Mutations in an antibody Fv modelled against a DUF4351 protein

The target was a DUF4351 domain-containing protein from Desulfuromonadaceae: MKHLTRFGILRLQFLQSCKPELLQEMQHAGALEDHLVSSQRSAEWELDQLIFAGMEEEEAELFILNEYIMA

The starting Fv, numbered sequentially along each chain, was: VH: EVQLVESGGGLVQPGGSLRLSCAASGFTIGRSIMHWVRQAPGKGLEWVASIRASFGITSYADSVKGRFTISADTSKNTAYLQMNSLRAEDTAVYYCARATHEGLDYWGQGTLVTVSS VL: DIQMTQSPSSLSASVGDRVTITCRASQSIRNYLAWYQQKPGKAPKLLIYSFDDLESGVPSRFSGSRSGTDFTLTISSLQPEDFATYYCQQYLRFRLTFGQGTKVEIK

Backbone model:
């Protein structure tokens, strides 16, 4: 069983609310958990990249939410 | 299928300029971090520059800062490396590569730059 | 910058041998360590990311492990196609750094 962090939970919530057909497709393919883990790992990694590069944290989080969570 | 194809290498005299291209297919470069990595003959790998185009972020190795400029044209799905004030020590095969949380998962075939008088 | 110290610089081994290559980071890189294989005249190929995750299509004889800032690539049973140079690489920050490489020669 894989542990979801904040971005993984947010991705699940977005799929449930806004992309239910995509969610269902991933569930039927047995791919949902891997997708959520991949989304959170991507979001976490790149958020650090942006902050280290000097981007303000709130701005960086908005870019990351748009890129990996609300896509 | 993800592919990266470098071009624009060649022979140039010290102090000259070249522009390398990295044409991408199978993904959108504006949504990825792209790197240039070079390898001098018989030597190891050296990172040169990075771009995250959609976020407006660039970074450069100290050895090329002020001389090289990385850029991207998202309409052509192509990254570029403008190399000015070239030196003999810039002689290398130049690779472009895509980065994700999975490291540098795709590399081009490389393009050779030779700086010689 | 984060230095990556790789050893050995080269080794010779027979088909079927267990081969280990080590890489030490000068500071914490968390799990952001990758291993690449490069054959003569070719671009590097990603083998392992996040120190122990196998890239798709890479044979299961390749594995990675970590102890603190010390990282290990293991080939459990060396095959003739494994002749290559191997590089470790940190990708914690945009400023990437690579180990100097390990050339693996098949006897």
């Amino acid at each position: 069983m894989k542990h979801l962090t904040r971005f993984g939970i947010l991705r699940l919530q977005f799929l449930q609310s806004c992309k239910p057909e995509l969610l269902q497709e991933m569930q039927h393919a047995g791919a949902l958990e891997d997708h959520l883990v991949s989304s959170q790992r991507s979001a976490e990694w790149e958020l650090d990249q942006l902050i280290f590069a000097g981007m303000e944290e709130e701005e960086a989080e908005l870019f990351i939410l748009n890129e990996y969570i609300m896509a | 299928e993800v592919q990266l194809v470098e071009s624009g290498g060649g022979l140039v005299q010290p102090g000259g300029s070249l522009r390398l291209s990295c044409a991408a297919s199978g993904f959108t470069i504006g949504r990825s971090i792209m790197h240039w990595v070079r390898q001098a003959p018989g030597k190891g790998l050296e990172w040169v520059a990075s771009i995250r185009a959609s976020f407006g972020i660039t970074s450069y190795a100290d050895s090329v800062k002020g001389r090289f400029t990385i850029s991207a044209d998202t309409s052509k799905n192509t990254a570029y490396l403008q190399m000015n004030s070239l030196r003999a020590e810039d002689t290398a095969v130049y690779y472009c590569a895509r980065a994700t949380h999975e490291g540098l998962d795709y590399w081009g075939q490389g393009t050779l730059v030779t700086v010689s008088s | 910058d984060i230095q990556m110290t790789q050893s050995p610089s080269s080794l010779s081994a027979s088909v079927g041998d267990r081969v280990t290559i080590t890489c030490r980071a000068s500071q914490s890189i968390r799990n952001y360590l990758a291993w690449y294989q490069q054959k003569p005249g070719k671009a590097p190929k990603l083998l392992i990311y996040s120190f122990d995750d196998l890239e798709s299509g890479v044979p299961s004889r390749f594995s990675g492990s970590r102890s603190g800032t010390d990282f290990t690539l293991t080939i459990s049973s060396l095959q003739p196609e494994d002749f290559a140079t191997y590089y470790c690489q940190q990708y914690l920050r945009f400023r990437l750094t690579f180990g100097q490489g390990t050339k693996v020669e098949i006897k």

All structures and effects described here came from computational prediction, and none was measured.

1. VH H101Y improved the modelled interface and became the template. The histidine had packed against target R41, S42 and W45 and hydrogen-bonded to S42. Tyrosine gave up that bond but kept the packing and extended it to target S38, so covering more of the helix probably mattered more than the polar contact.

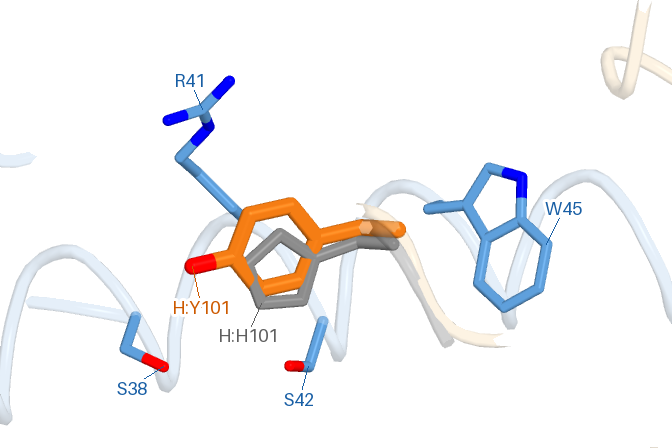
VH H101Y beside target S38, R41, S42 and W45, with the old side chain gray, the new one orange and target residues blue. Only one of the repeated predictions is pictured each time, with dashes for its possible hydrogen bonds; only those that persist from model to model count as bonds in the text.

2. With VH R52M + VH I57F + VL R30W, the modelled interface deteriorated. Methionine traded salt bridges to target E46 and E67 for packing on L50, while phenylalanine met target A53 as isoleucine had. Tryptophan lost the salt bridge to target D48 and found no stable partner. Removing positive charges opposite acidic residues was the likely cost, though no mutation was isolated.

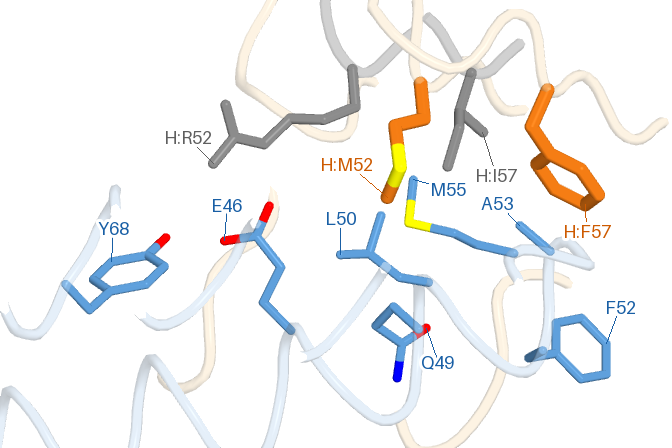
VH R52M + VH I57F near target E46, L50 and A53.

3. VL R30K gave a better modelled interface and was carried forward. Lysine preserved the salt bridge to target D48. Elsewhere, VH A99 gained packing on target W45, and VH I33 shifted from target E46 to Q49. The slimmer cation may have let the Fv settle differently.

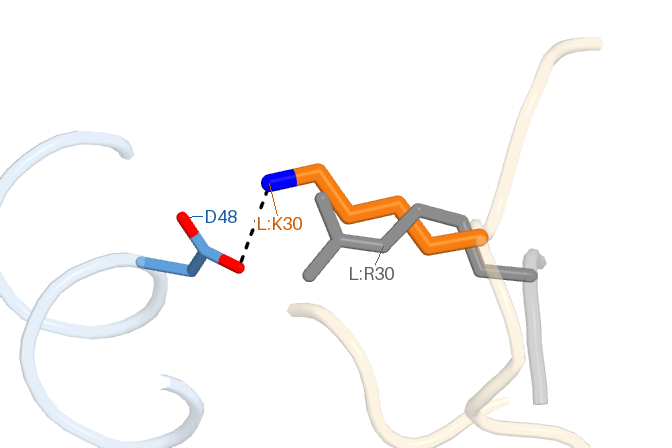
VL R30K with target D48.

4. VL Y32S caused a large deterioration in the modelled interface. Tyrosine had lain against target W45, which serine scarcely reached. The broad indole probably needed a sizeable neighbor, and a new salt bridge from VL R93 to target D48 did not compensate.

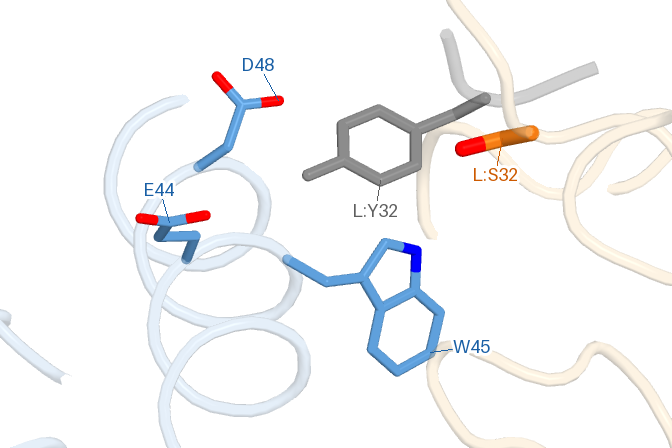
VL Y32S among target E44, W45 and D48.

5. VL Y91I + VL L92T + VL F94L also left the modelled interface much poorer. Backbone hydrogen bonds to target W45 and Q49 survived, and isoleucine still touched W45. However, threonine lost the packing on target F52, and the new leucine lost that on Q49 and A53. CDR-L3 apparently needed side-chain bulk as well as a well-placed backbone.

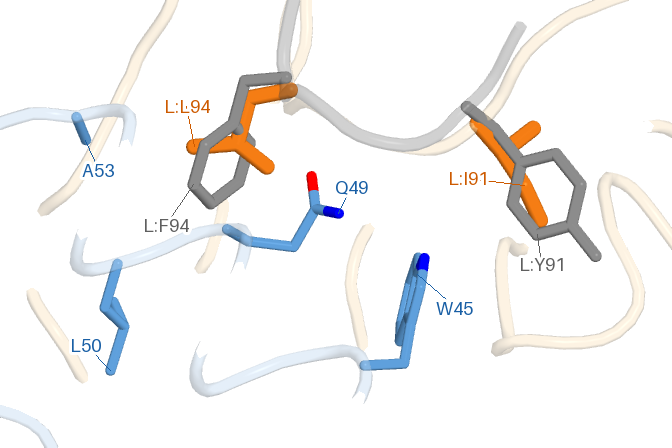
VL Y91I + VL F94L facing target W45, Q49 and A53.

6. Under VH R52I + VL K30Y + VL L92Y, the modelled interface deteriorated sharply. Isoleucine reached target L50 but could not pair with E46 or E67. VL Y30 lost hold of target D48, and VL Y92 kept the backbone bond to Q49 without packing on F52. As in mutant 2, the same cations had been removed together, suggesting that hydrophobic groups were poor substitutes.

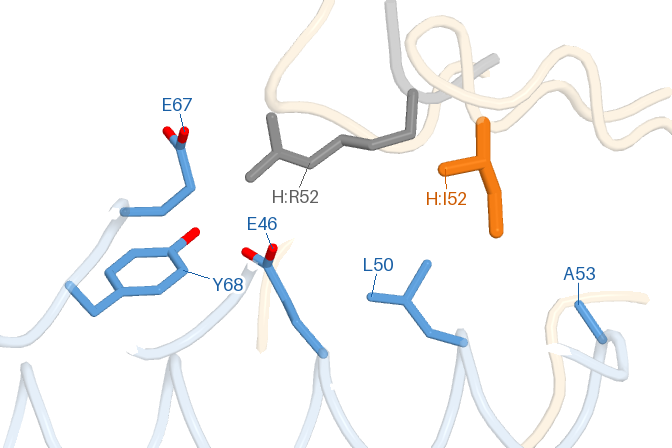
VH R52I near target E46, L50 and E67.

7. VL D53W made the modelled interface far worse. Aspartate had formed a salt bridge with target R41, whereas tryptophan only packed on R41 and V37. In the other chain, VH R31 lost its hydrogen bond and VH R52 its salt bridge to target E67. Target R41 seemed to prefer a countercharge to a large ring.

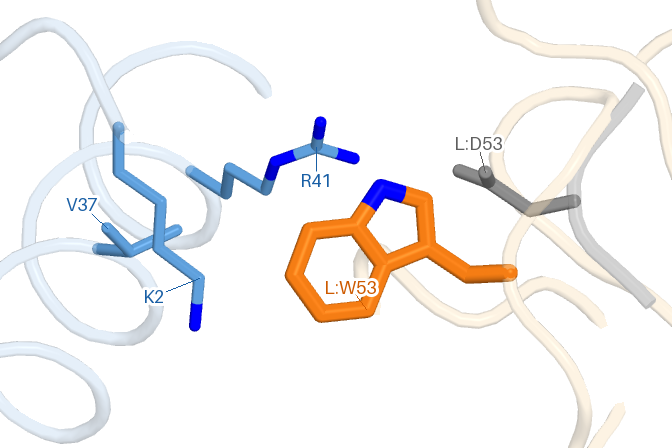
VL D53W with target K2, V37 and R41.

8. After VL Y91R, the modelled interface deteriorated severely. Tyrosine had packed on target W45 while its backbone bonded to W45 and Q49. The mutant could not be placed reliably, so its contacts were unknown, but a flexible, charged side chain plausibly fitted poorly beside the indole.

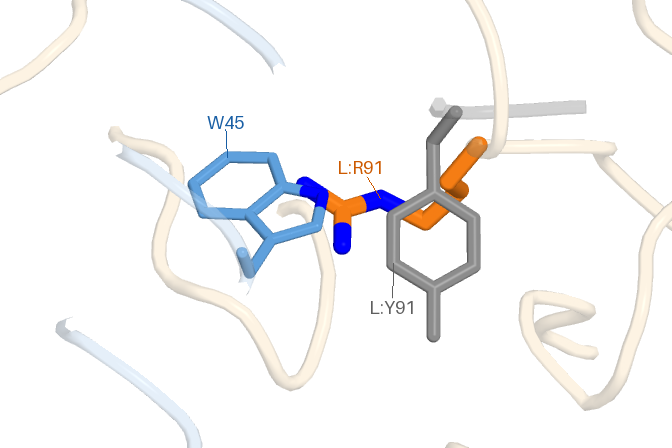
VL Y91R and target W45.

9. VH I33V + VH R52L + VL Y32F produced a much worse modelled interface, again without a trustworthy pose. In the template, VH I33 and VL Y32 touched target W45, and VH R52 paired with target E46 and E67. Losing the arginine was a plausible cause, but the subtler mutations could not be cleared.

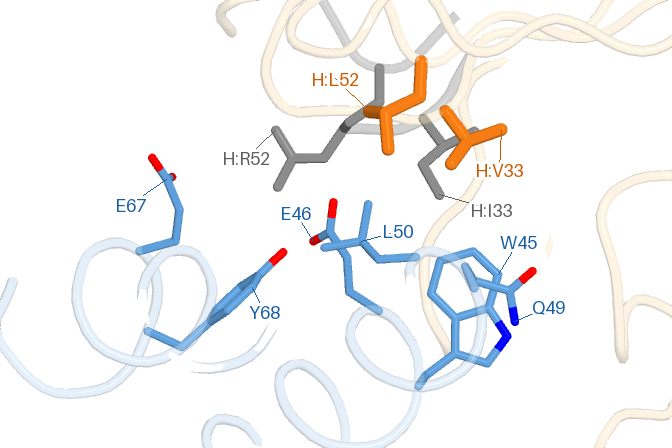
VH R52L + VH I33V around target W45, E46, Q49 and E67.

10. VH T100S + VL F94M + VL R95P left the modelled interface essentially unchanged, and the template stayed. VH position 100 still only grazed target W45, and VL position 95 remained without a stable partner. Methionine lost the phenylalanine's packing on target Q49 and A53 and its backbone bond to Q49. New contacts, including a hydrogen bond from VH Y101 to target S38, may have offset this. The E67 contacts lost in mutant 7 disappeared here too, so they alone probably did not explain that earlier decline.

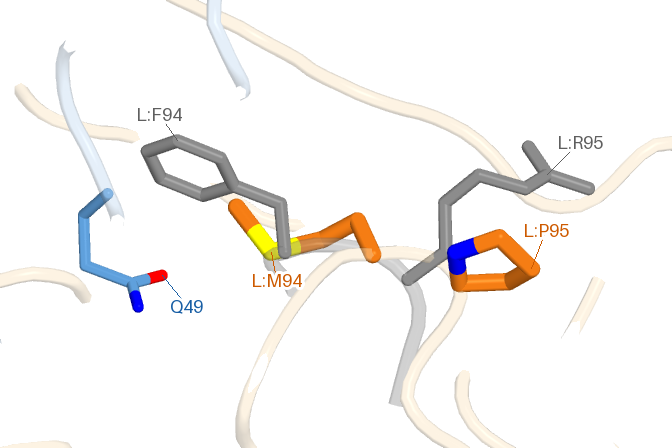
VL F94M + VL R95P near target Q49, with the old binder laid onto the new pose.

11. For VH R52D + VH F55Y + VH T100S, the modelled interface deteriorated greatly, and the pose was too uncertain to interpret. Aspartate put a negative charge where arginine had paired with target E46 and E67, making repulsion a reasonable suspect. Tyrosine also added a hydroxyl to a ring that had contacted target L50 and F63.

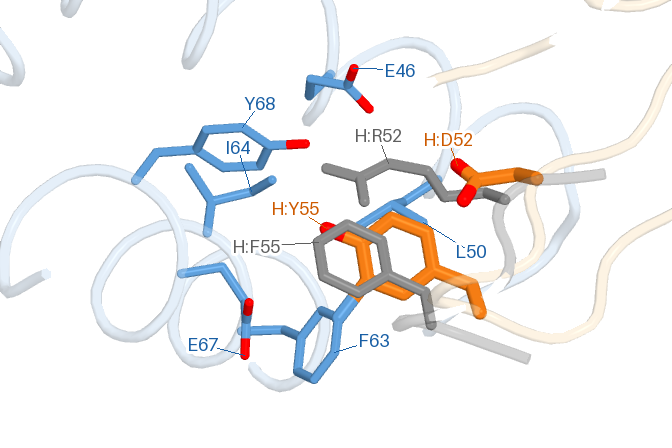
VH F55Y + VH R52D near target E46, L50, F63 and E67.

12. VH F55R worsened the modelled interface. Phenylalanine had packed on target E46, L50, F63 and E67. Arginine retained only F63 among these, adding M55 and a salt bridge to E59. This partly hydrophobic patch seemed to prefer a nonpolar side chain, even with an acid within reach.

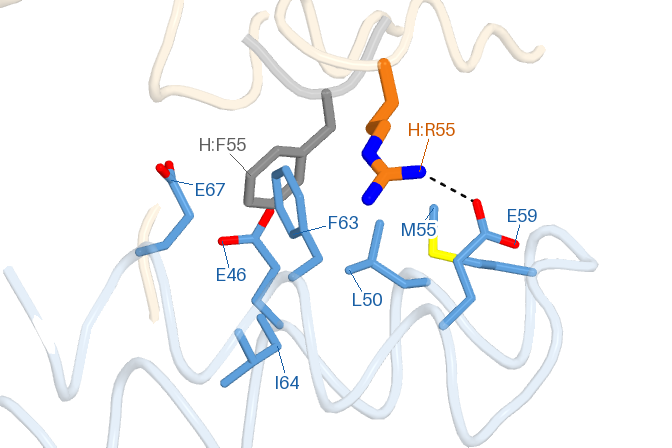
VH F55R among target L50, M55, E59 and F63.

13. With VL R93M the modelled interface improved, giving a new template. Both side chains packed on target F52, but methionine did so without bringing a charge to the ring, which may have helped. VL K30 and VL Y32 also gained contacts with target D48, although VL F94 lost its backbone bond to Q49.

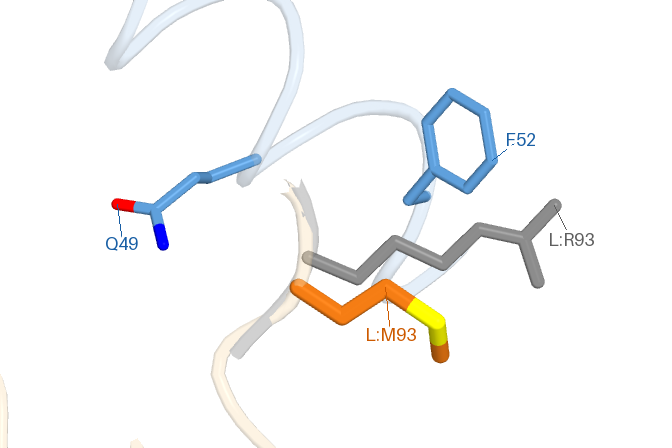
VL R93M beside target Q49 and F52.

14. VH R31S made little difference to the modelled interface and was not kept. Arginine had formed a salt bridge with target E67 and hydrogen-bonded to its backbone, while serine hardly reached it. Those interactions appeared dispensable, perhaps because VH R52 still paired with the same glutamate.

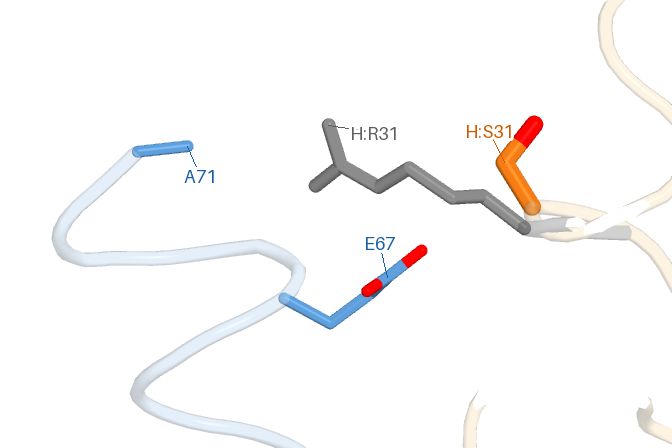
VH R31S with target E67 and A71.

15. The modelled interface held steady with VL S50T, so the template was retained. Threonine hydrogen-bonded to target R41 just as serine had. Either small hydroxyl side chain apparently served, with no net benefit from the extra methyl group.

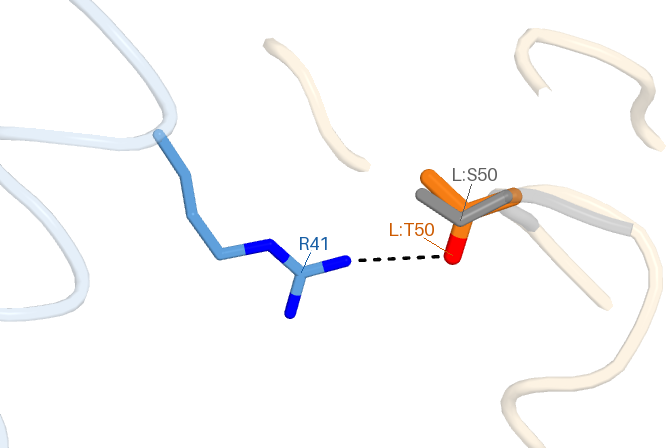
VL S50T and target R41.

16. VH S54G + VH F55I + VL L92H improved the modelled interface and was adopted. VH position 54 had no stable contact before or after. Isoleucine kept only target F63 from the phenylalanine's broad footprint, while VH R52 gained packing on target E46 and F63. Histidine retained the leucine's contact with target F52 and added packing on D48 and a backbone bond to Q49. These gains may have outweighed the losses, but no single mutation could be credited.

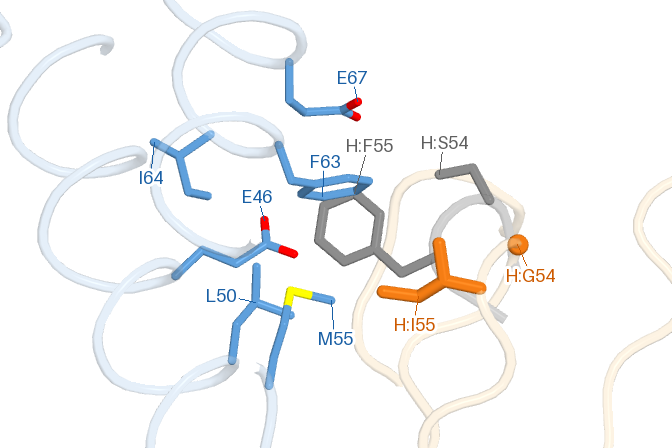
VH F55I + VH S54G near target E46, L50, F63 and E67.

Mutant 16 was the best design overall, with a confidently predicted interface far better than the starting one. It carried VH S54G + VH F55I + VH H101Y + VL R30K + VL L92H + VL R93M.

Its sequence was: VH: EVQLVESGGGLVQPGGSLRLSCAASGFTIGRSIMHWVRQAPGKGLEWVASIRAGIGITSYADSVKGRFTISADTSKNTAYLQMNSLRAEDTAVYYCARATYEGLDYWGQGTLVTVSS VL: DIQMTQSPSSLSASVGDRVTITCRASQSIKNYLAWYQQKPGKAPKLLIYSFDDLESGVPSRFSGSRSGTDFTLTISSLQPEDFATYYCQQYHMFRLTFGQGTKVEIK

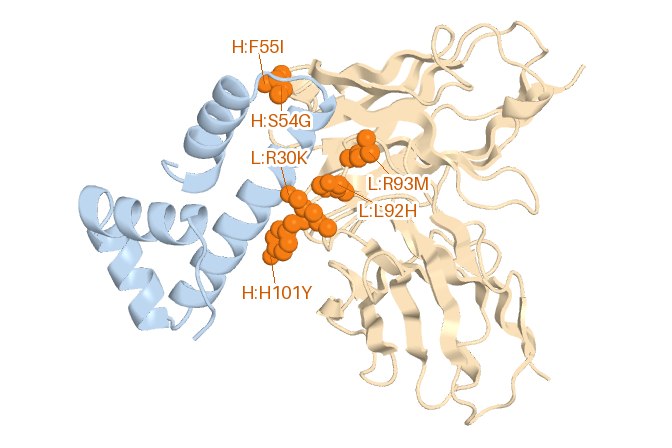
The whole final complex, with the target pale blue, the binder pale orange and side chains differing from the start as orange spheres.

The predictions favored a binder that enclosed target W45 with tyrosines at VH 101, VL 32 and VL 91, supported by VH I33 and VH A99. Around that core they favored complementary charges: VH R52 for target E46 and E67, lysine at VL 30 for target D48, and VL D53 for target R41, with a small hydroxyl at VL 50. Target F52 was best served by methionine at VL 93 alongside histidine at VL 92, target F63 by a nonpolar residue at VH 55, and target Q49 by the CDR-L3 backbone.

The models argued against shrinking VL Y32, placing arginine at VL 91 or VH 55, and exchanging VL D53 for a bulky ring. Every mutant lacking VH R52 or a cation at VL 30 also fared worse, though always with other mutations present. The salt bridge from VH R31, by contrast, could be given up at little predicted cost.